Mutating a minibinder against a Tat pathway signal sequence domain protein

The target is a Tat pathway signal sequence domain protein from Roseobacteraceae.

Target sequence: MQPYRHIGACLATAAAVLFGTAAQAQEATPPAGVALELNAADLVGEACRITFVATNTGTAPIDRAVYETVLFGADGGVMMLTLFDFGSLPAGVPRVRQFQIADTACGRIGSLLINGAGTCTVEGADSDVCAKGLATSSRLNIGLQG

Starting binder, the first parent: MEVKFIYKVILKGVSMYVLKRGGKLYLDMNFRDEKTNIGQVYFLRIKESHLELVKKLEEKFEDIVKNAKDSEIFDKLMKVFNDFVEEIKKE

Co-folded model of the target and the binder:
């Protein structure tokens, strides 16, 4: 038996482990795609104005992102299905996108579900990055999933 | 989910969905006002007898998107949509 084989390898490994943990933030990085935050809901006349902050977390600009979105009522039932067109999303830059839902008080909305991408174009071609790289969050009691 | 998608059109400045839920037909419209960058969303109950009017509406939208100046598209789409809404109120 060679009891000293472990001593040399352990010392070098221990030093690398201590400063290797500085790269743990890279392991927590979301996949490249769209980070979509439900930021505000405000009554404007008889419409609910929903505000999103959308960030393209990839390196290529998204030419157009359209999300199929289900709105659930406060009672949990499907209230509507719509296509939110977020337009172009430059790489690495947060964009505010707003939608006014006609004849809908904000209190009627319980939650939103991003059901998929109706359109996603990157550099002139269809892409799955809008759906596969989607990360959702909400600052509101209205939830956002997808 | 008990929603069946019948028909979907995505054009510059407007998206349009016809769907069936619980035996009822609905029209979802989303318009993009490029001047404000705010989407305007309408969700309407429609009848099966209205589907021919929806088809004509789509044709008018396609014509507007193809032929109008970008700065005029939203106003023209909204005028045509408002006329459609008035027509379906007549049955």

Every structure and outcome here is computed, and none has been measured experimentally.

The first variant combines D28F and G39A. The binder's Asp28 hydrogen-bonds to and rests against target Thr82, while its Gly39 pairs backbones with target Gln98 and Gln100. In predicted binding, the variant falls far below the parent. Phe28 covers target Leu81, Thr82 and Leu83 without the hydrogen bond, and Ala39 keeps the pairing and adds target Phe99. Replacing a small polar group with a bulky ring may be the cost, though the mutations are not separated.

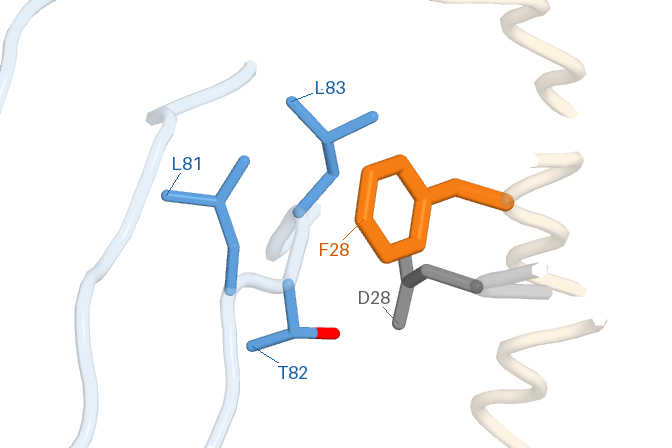
D28F beside target Leu81, Thr82 and Leu83, with the old side chain gray, the new one orange and target residues blue. Each close-up shows one of several predicted models, with close polar atoms joined by dashes; a bond that most other predictions lack is treated as absent in the text.

N30H replaces a binder asparagine that touches target Leu83 and hydrogen-bonds to its backbone. Once it is made, the modelled interaction is weakened. His30 contacts target Leu83, Asp85 and Phe99 but loses the hydrogen bond, suggesting that extra contact does not repay a well-placed polar interaction.

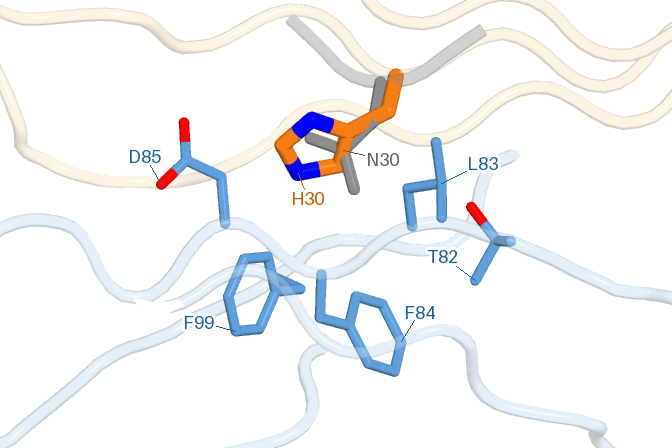
N30H with target Leu83, Asp85 and Phe99.

F43L changes the binder residue lying against target Met80. Its predicted effect on binding is unfavorable. Leu43 still meets that methionine. Elsewhere, binder Arg21 loses its hydrogen bond to the backbone of target Val78, and binder Val3 reaches target Leu81. These shifts do not clearly explain the decline.

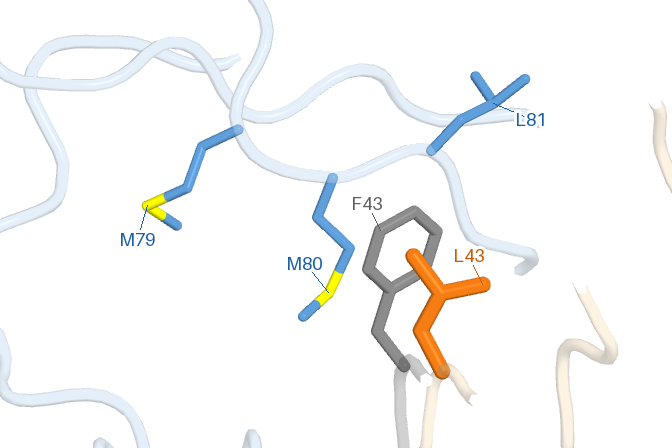
F43L near target Met79, Met80 and Leu81.

R32P replaces a binder arginine that hydrogen-bonds to the backbone of target Asp85. The variant is predicted to underperform the parent by a wide margin. Pro32 makes no lasting target contact, and binder Leu11 loses its backbone hydrogen bond to target Arg64. Proline has neither a side-chain donor nor a backbone NH, so it probably disturbs the strand as well as removing a contact.

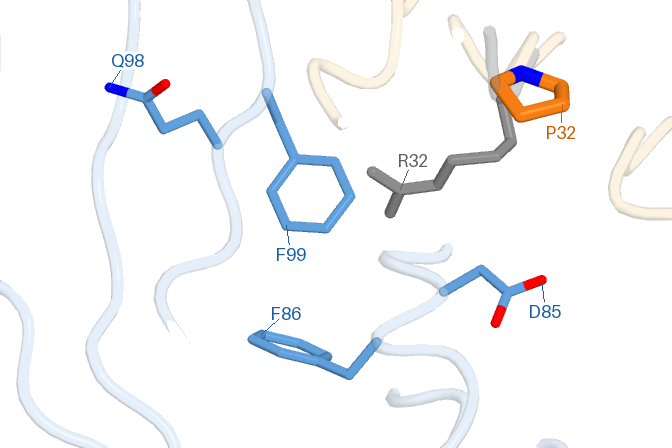
R32P with target Asp85, Phe86, Gln98 and Phe99.

R32K puts lysine in place of the same arginine, again opposite target Asp85. With this change, the computed interaction is about as strong as the parent's. Lys32 keeps the hydrogen bond to the target backbone, so a long, positively charged donor of either kind appears sufficient.

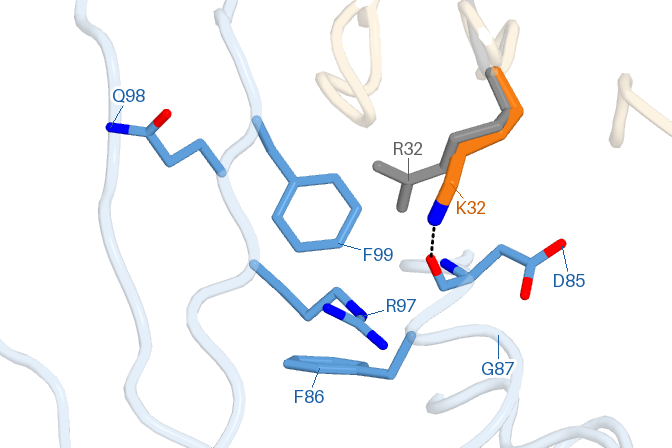
R32K with target Asp85, Phe86 and their neighbors.

Y42N and F43E replace two binder aromatics, which lean on target Ala102 and Met80 respectively. The expected effect on binding is neutral, and the parent stays. Asn42 only grazes the alanine, while Glu43 still lies against the methionine. Binder Tyr17 gains contact with target Thr82, and binder Arg21 moves its hydrogen bond from target Val78 to Met79. Neither ring seems indispensable, although these shifts may be compensating.

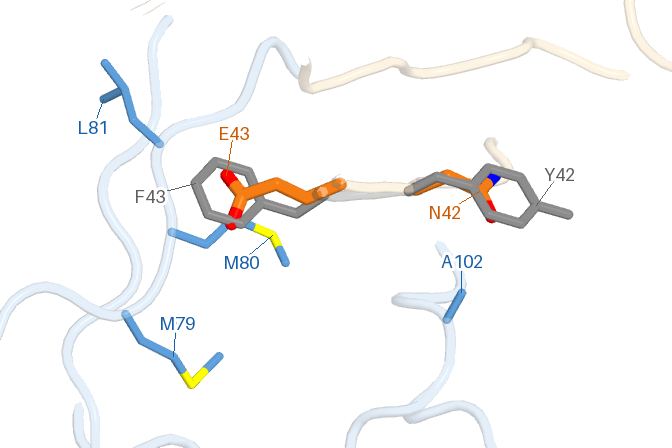
Y42N and F43E near target Met80 and Ala102.

S15I changes a serine on the binder's second strand that touches target Leu83. This variant outperforms the parent in predicted binding and becomes the new parent. Ile15 spans target Val66, Leu83 and Asp85, although binder Arg21 lets go of the backbone of target Val78. A larger hydrophobic side chain probably covers the valine and leucine better than serine can.

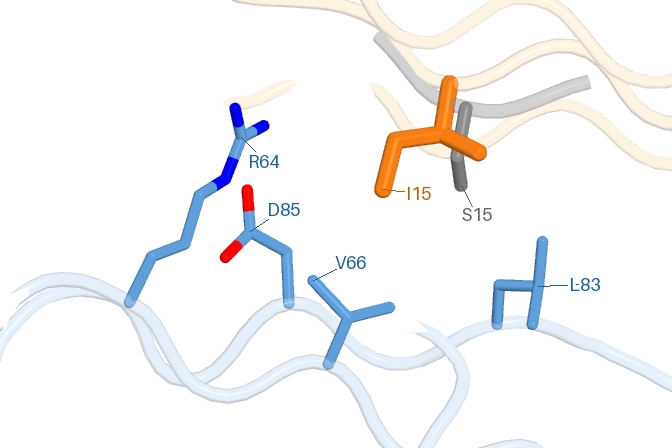
S15I among target Arg64, Val66, Leu83 and Asp85.

K8Q comes with Q40S. In this parent, binder Lys8 rests on target Leu83, and binder Gln40 just brushes target Gln100. Once both are made, the modelled interaction is undermined. Gln8 scarcely reaches the leucine, and Ser40 remains marginal. The lost packing from lysine's long hydrocarbon stem is a plausible cause, but a contribution from Q40S cannot be excluded.

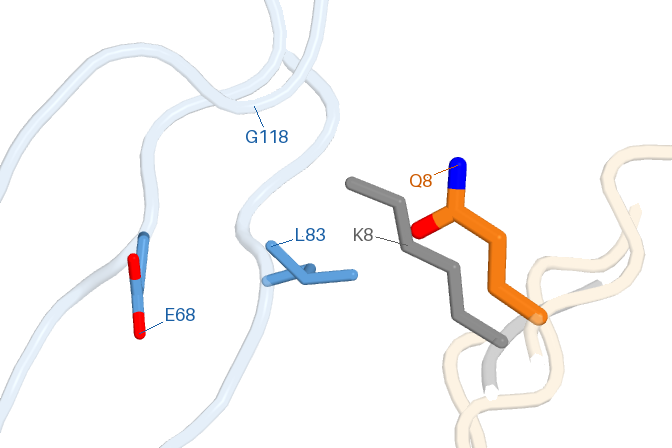
K8Q with target Glu68, Leu83 and Gly118.

I10T and Q40H alter two lightly engaged binder residues: Ile10 skims target Arg64 and Thr119, and Gln40 skims target Gln100. Their predicted effect is negligible, and neither is kept. Thr10 stays peripheral, while His40 settles against target Gln100. Binder Asn30 trades its hydrogen bond from target Leu83 to Thr82. These small exchanges may simply balance.

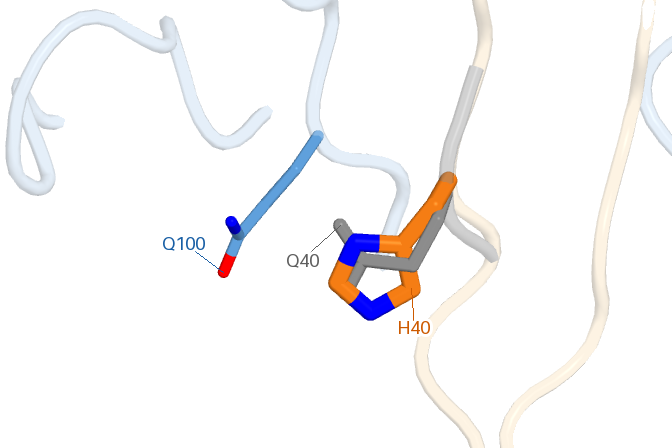
Q40H beside target Gln100.

F5K and K12D change binder Phe5, which hardly reaches target Leu81, and binder Lys12, a loop residue with no stable target contact. The variant's predicted binding surpasses the parent's, and both mutations are carried forward. Lys5 forms a salt bridge with target Glu68, and Asp12 lightly touches target Arg64. Binder Arg21 and Asn30 gain hydrogen bonds to target Val78 and Thr82 respectively. Each mutation puts a charge near its opposite, so better charge matching is a reasonable explanation for the pair.

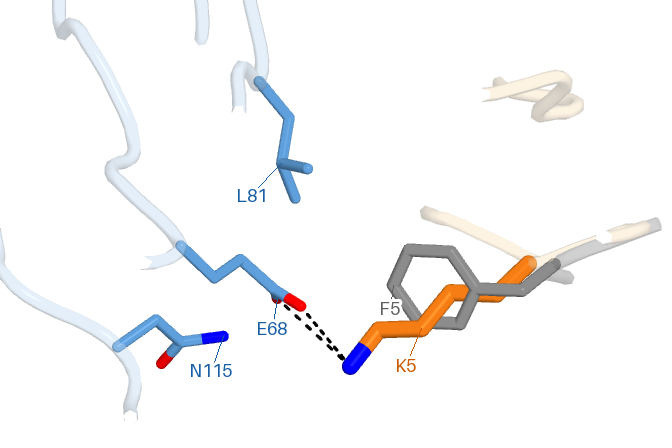
F5K with target Glu68, Leu81 and Asn115.

Q40K alone changes the binder glutamine at the fringe of target Gln100. After this mutation, the computed interaction is preserved, and the parent is retained. Lys40 makes fuller contact with that target residue, as histidine does, which suggests that added packing here is worth little by itself.

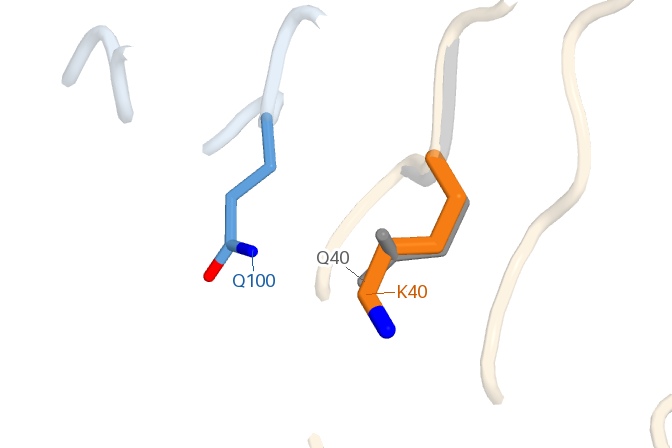
Q40K beside target Gln100.

D28V is paired with Q40L. Binder Asp28 now hydrogen-bonds to both target Thr82 and the backbone of target Leu83, while binder Gln40 still grazes target Gln100. The predicted effect is strongly unfavorable. Val28 touches both of aspartate's partners but bonds to neither, and Leu40 lies against target Gln100. Binder Arg21 and Asn30 also lose hydrogen bonds, and binder Tyr17 leaves target Leu81. A disrupted polar network is the likely cause, though D28V is not tested alone.

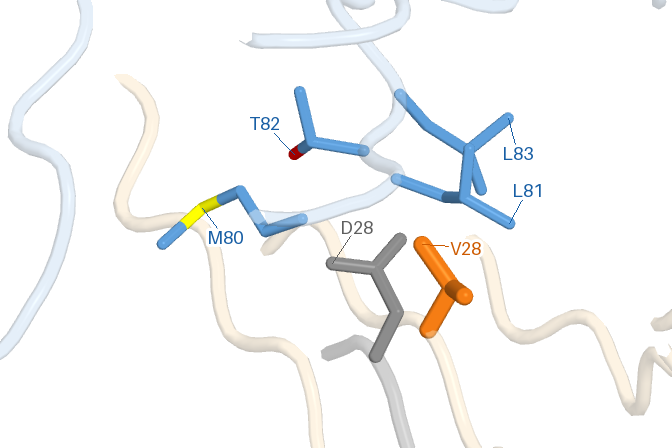
D28V with target Met80, Leu81, Thr82 and Leu83.

G39T and F43L change the binder's fourth strand, where Gly39 pairs backbones with target Gln98 and Gln100, and Phe43 meets target Met80. This variant is predicted to bind better than the parent and replaces it. Thr39 keeps the pairing and adds contact with target Phe99, while Leu43 stays on the methionine. Binder Arg21 gains a hydrogen bond to the backbone of target Met79, as binder Asp28 and Asn30 lose theirs to target Leu83. Since F43L alone is unfavorable in the starting design, threonine's new packing may be the benefit, but the different parent leaves this uncertain.

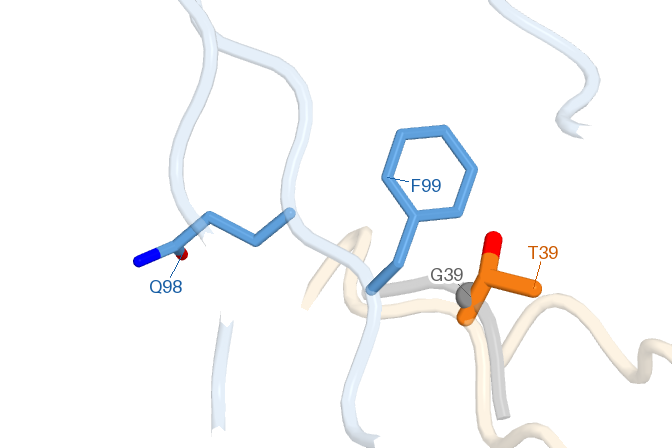
G39T with target Gln98 and Phe99.

R21L and L43P replace binder Arg21, which hydrogen-bonds to the backbone of target Val78 and Met79, and binder Leu43, which sits on target Met80. Once they are made, the modelled interaction is severely weakened. Leu21 offers only nonpolar contact, with target Val78 and Leu81, and Pro43 touches target Met80 and Ile101. Binder Lys8, Leu11 and Ile15 each lose a contact. The missing donor and a proline within a strand could both contribute.

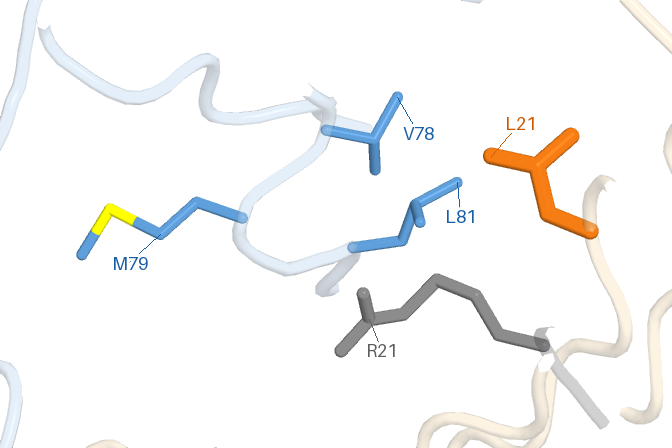
R21L near target Val78, Met79 and Leu81.

I10V accompanies N30I. Binder Ile10 only skims target Arg64, Gly118 and Thr119, whereas binder Asn30 hydrogen-bonds to target Thr82. The expected effect on binding is very unfavorable. Val10 remains peripheral, and Ile30 loses the bond and hardly meets the target. Binder Arg32 also ends up near the like-charged target Arg97. As with N30H, the result suggests that asparagine's hydrogen bonding matters, although I10V may share responsibility.

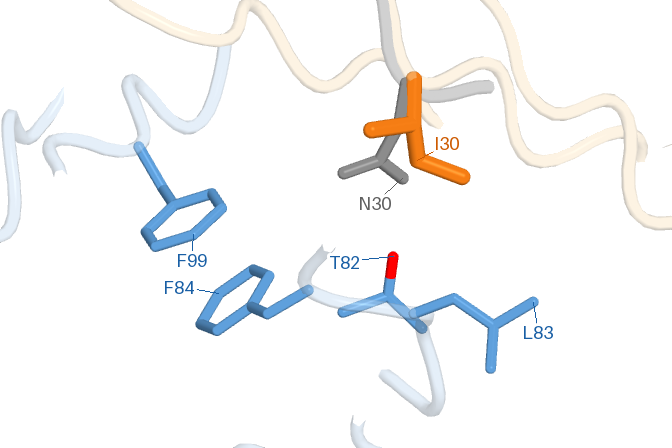
N30I with target Thr82, Leu83, Phe84 and Phe99.

D28T and N37D change binder Asp28, hydrogen-bonded to target Thr82, and binder Asn37, loosely touching target Val96, Arg97 and Gln98. The variant's predicted binding parallels the parent's, and it is not adopted. Thr28 keeps both the bond and the packing, and Asp37 forms a salt bridge with target Arg97. Threonine resembles valine in shape but has a hydroxyl, which may be why it is tolerated. The new salt bridge brings no net gain in this pairing.

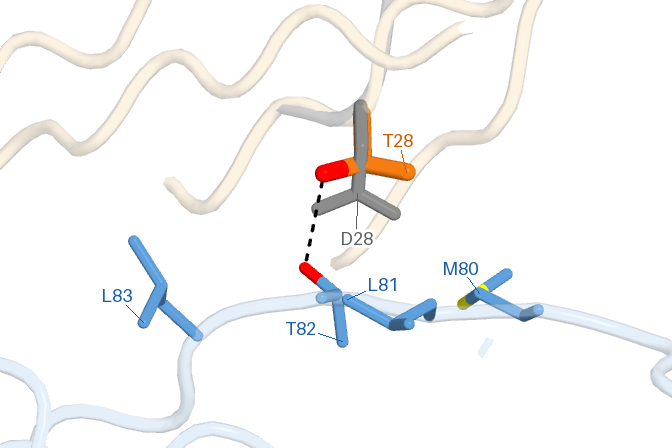
D28T with target Met80, Leu81, Thr82 and Leu83.

Y17N is combined with the same N37D, at the loosely engaged binder Asn37. Binder Tyr17 hydrogen-bonds to target Glu68 and lies across target Leu81, Thr82 and Leu83. With both mutations, the computed interaction is greatly undermined. Asp37 again bridges to target Arg97, but Asn17 retains only target Leu83. Because N37D is tolerated beside D28T, losing tyrosine's broad ring and hydroxyl is the likelier cause.

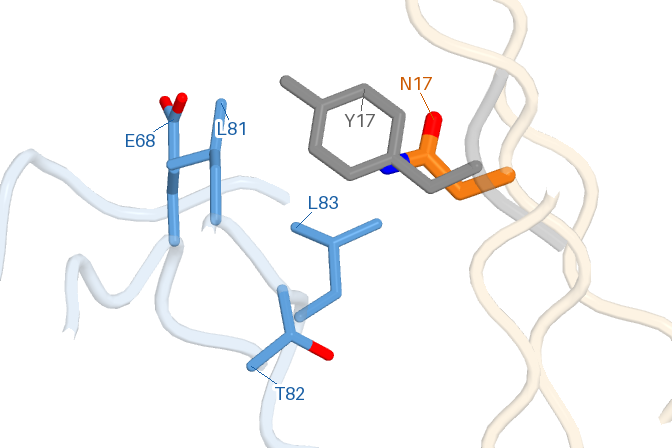
Y17N with target Glu68, Leu81, Thr82 and Leu83.

I15E and D28Q replace binder Ile15, which covers target Val66, Leu83 and Asp85, and binder Asp28, the partner of target Thr82. The predicted effect is sharply unfavorable. Glu15 gains a salt bridge with target Arg64 but gives up the packing and sits near the negative target Asp85. Gln28 keeps its hydrogen bond, while binder Leu11 and Tyr17 lose theirs to target Arg64 and Glu68. Repulsion and lost hydrophobic cover probably hurt, and glutamine's extra length may too.

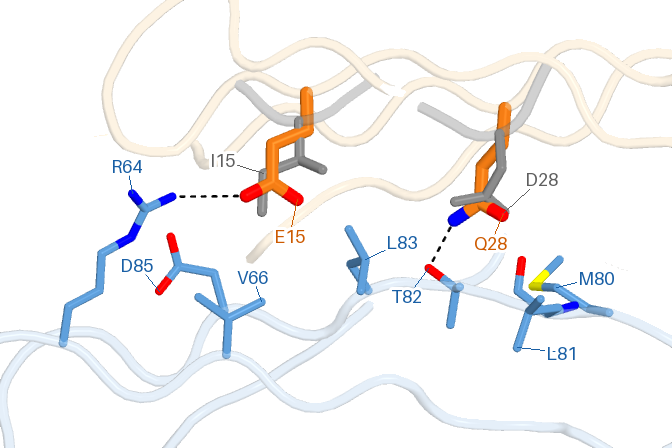
I15E and D28Q with target Arg64, Val66, Thr82, Leu83 and Asp85.

The best design overall carries F5K, K12D, S15I, G39T and F43L. It is predicted to bind far better than the starting design, with a confidently modelled interface.

Final sequence: MEVKKIYKVILDGVIMYVLKRGGKLYLDMNFRDEKTNITQVYLLRIKESHLELVKKLEEKFEDIVKNAKDSEIFDKLMKVFNDFVEEIKKE

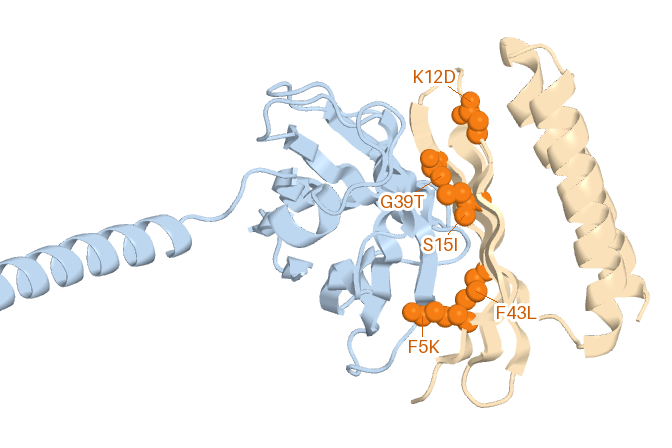
The final complex, with the target pale blue, the binder pale orange and side chains that differ from the start as orange spheres.

The predictions favor a binder whose fourth strand pairs backbones, through positions 39 and 41, with target Gln98, Gln100 and Ala102, while its second strand covers the hydrophobic target residues Val66, Leu81 and Leu83. That cover comes from binder Ile15, Tyr17 and Leu19, with the tyrosine also bonding to target Glu68 and binder Lys8 adding packing nearby. Binder Thr39 and Leu43, against target Phe99 and Met80, are favored as a pair, as are binder Lys5 and Asp12, near target Glu68 and Arg64.

The predictions also favor keeping specific polar side chains on the binder: a short one, aspartate or threonine, at 28 and asparagine at 30 for target Thr82, arginine at 21 for the backbone of target Val78 and Met79, and arginine or lysine at 32 for the backbone of target Asp85. Binder positions 10, 37, 40 and 42 appear more permissive. Although much of the evidence comes from paired mutations, the models argue against trading those hydrogen bonds for hydrophobic bulk, shrinking binder Tyr17, placing a negative charge at binder position 15, or putting proline in an interface strand.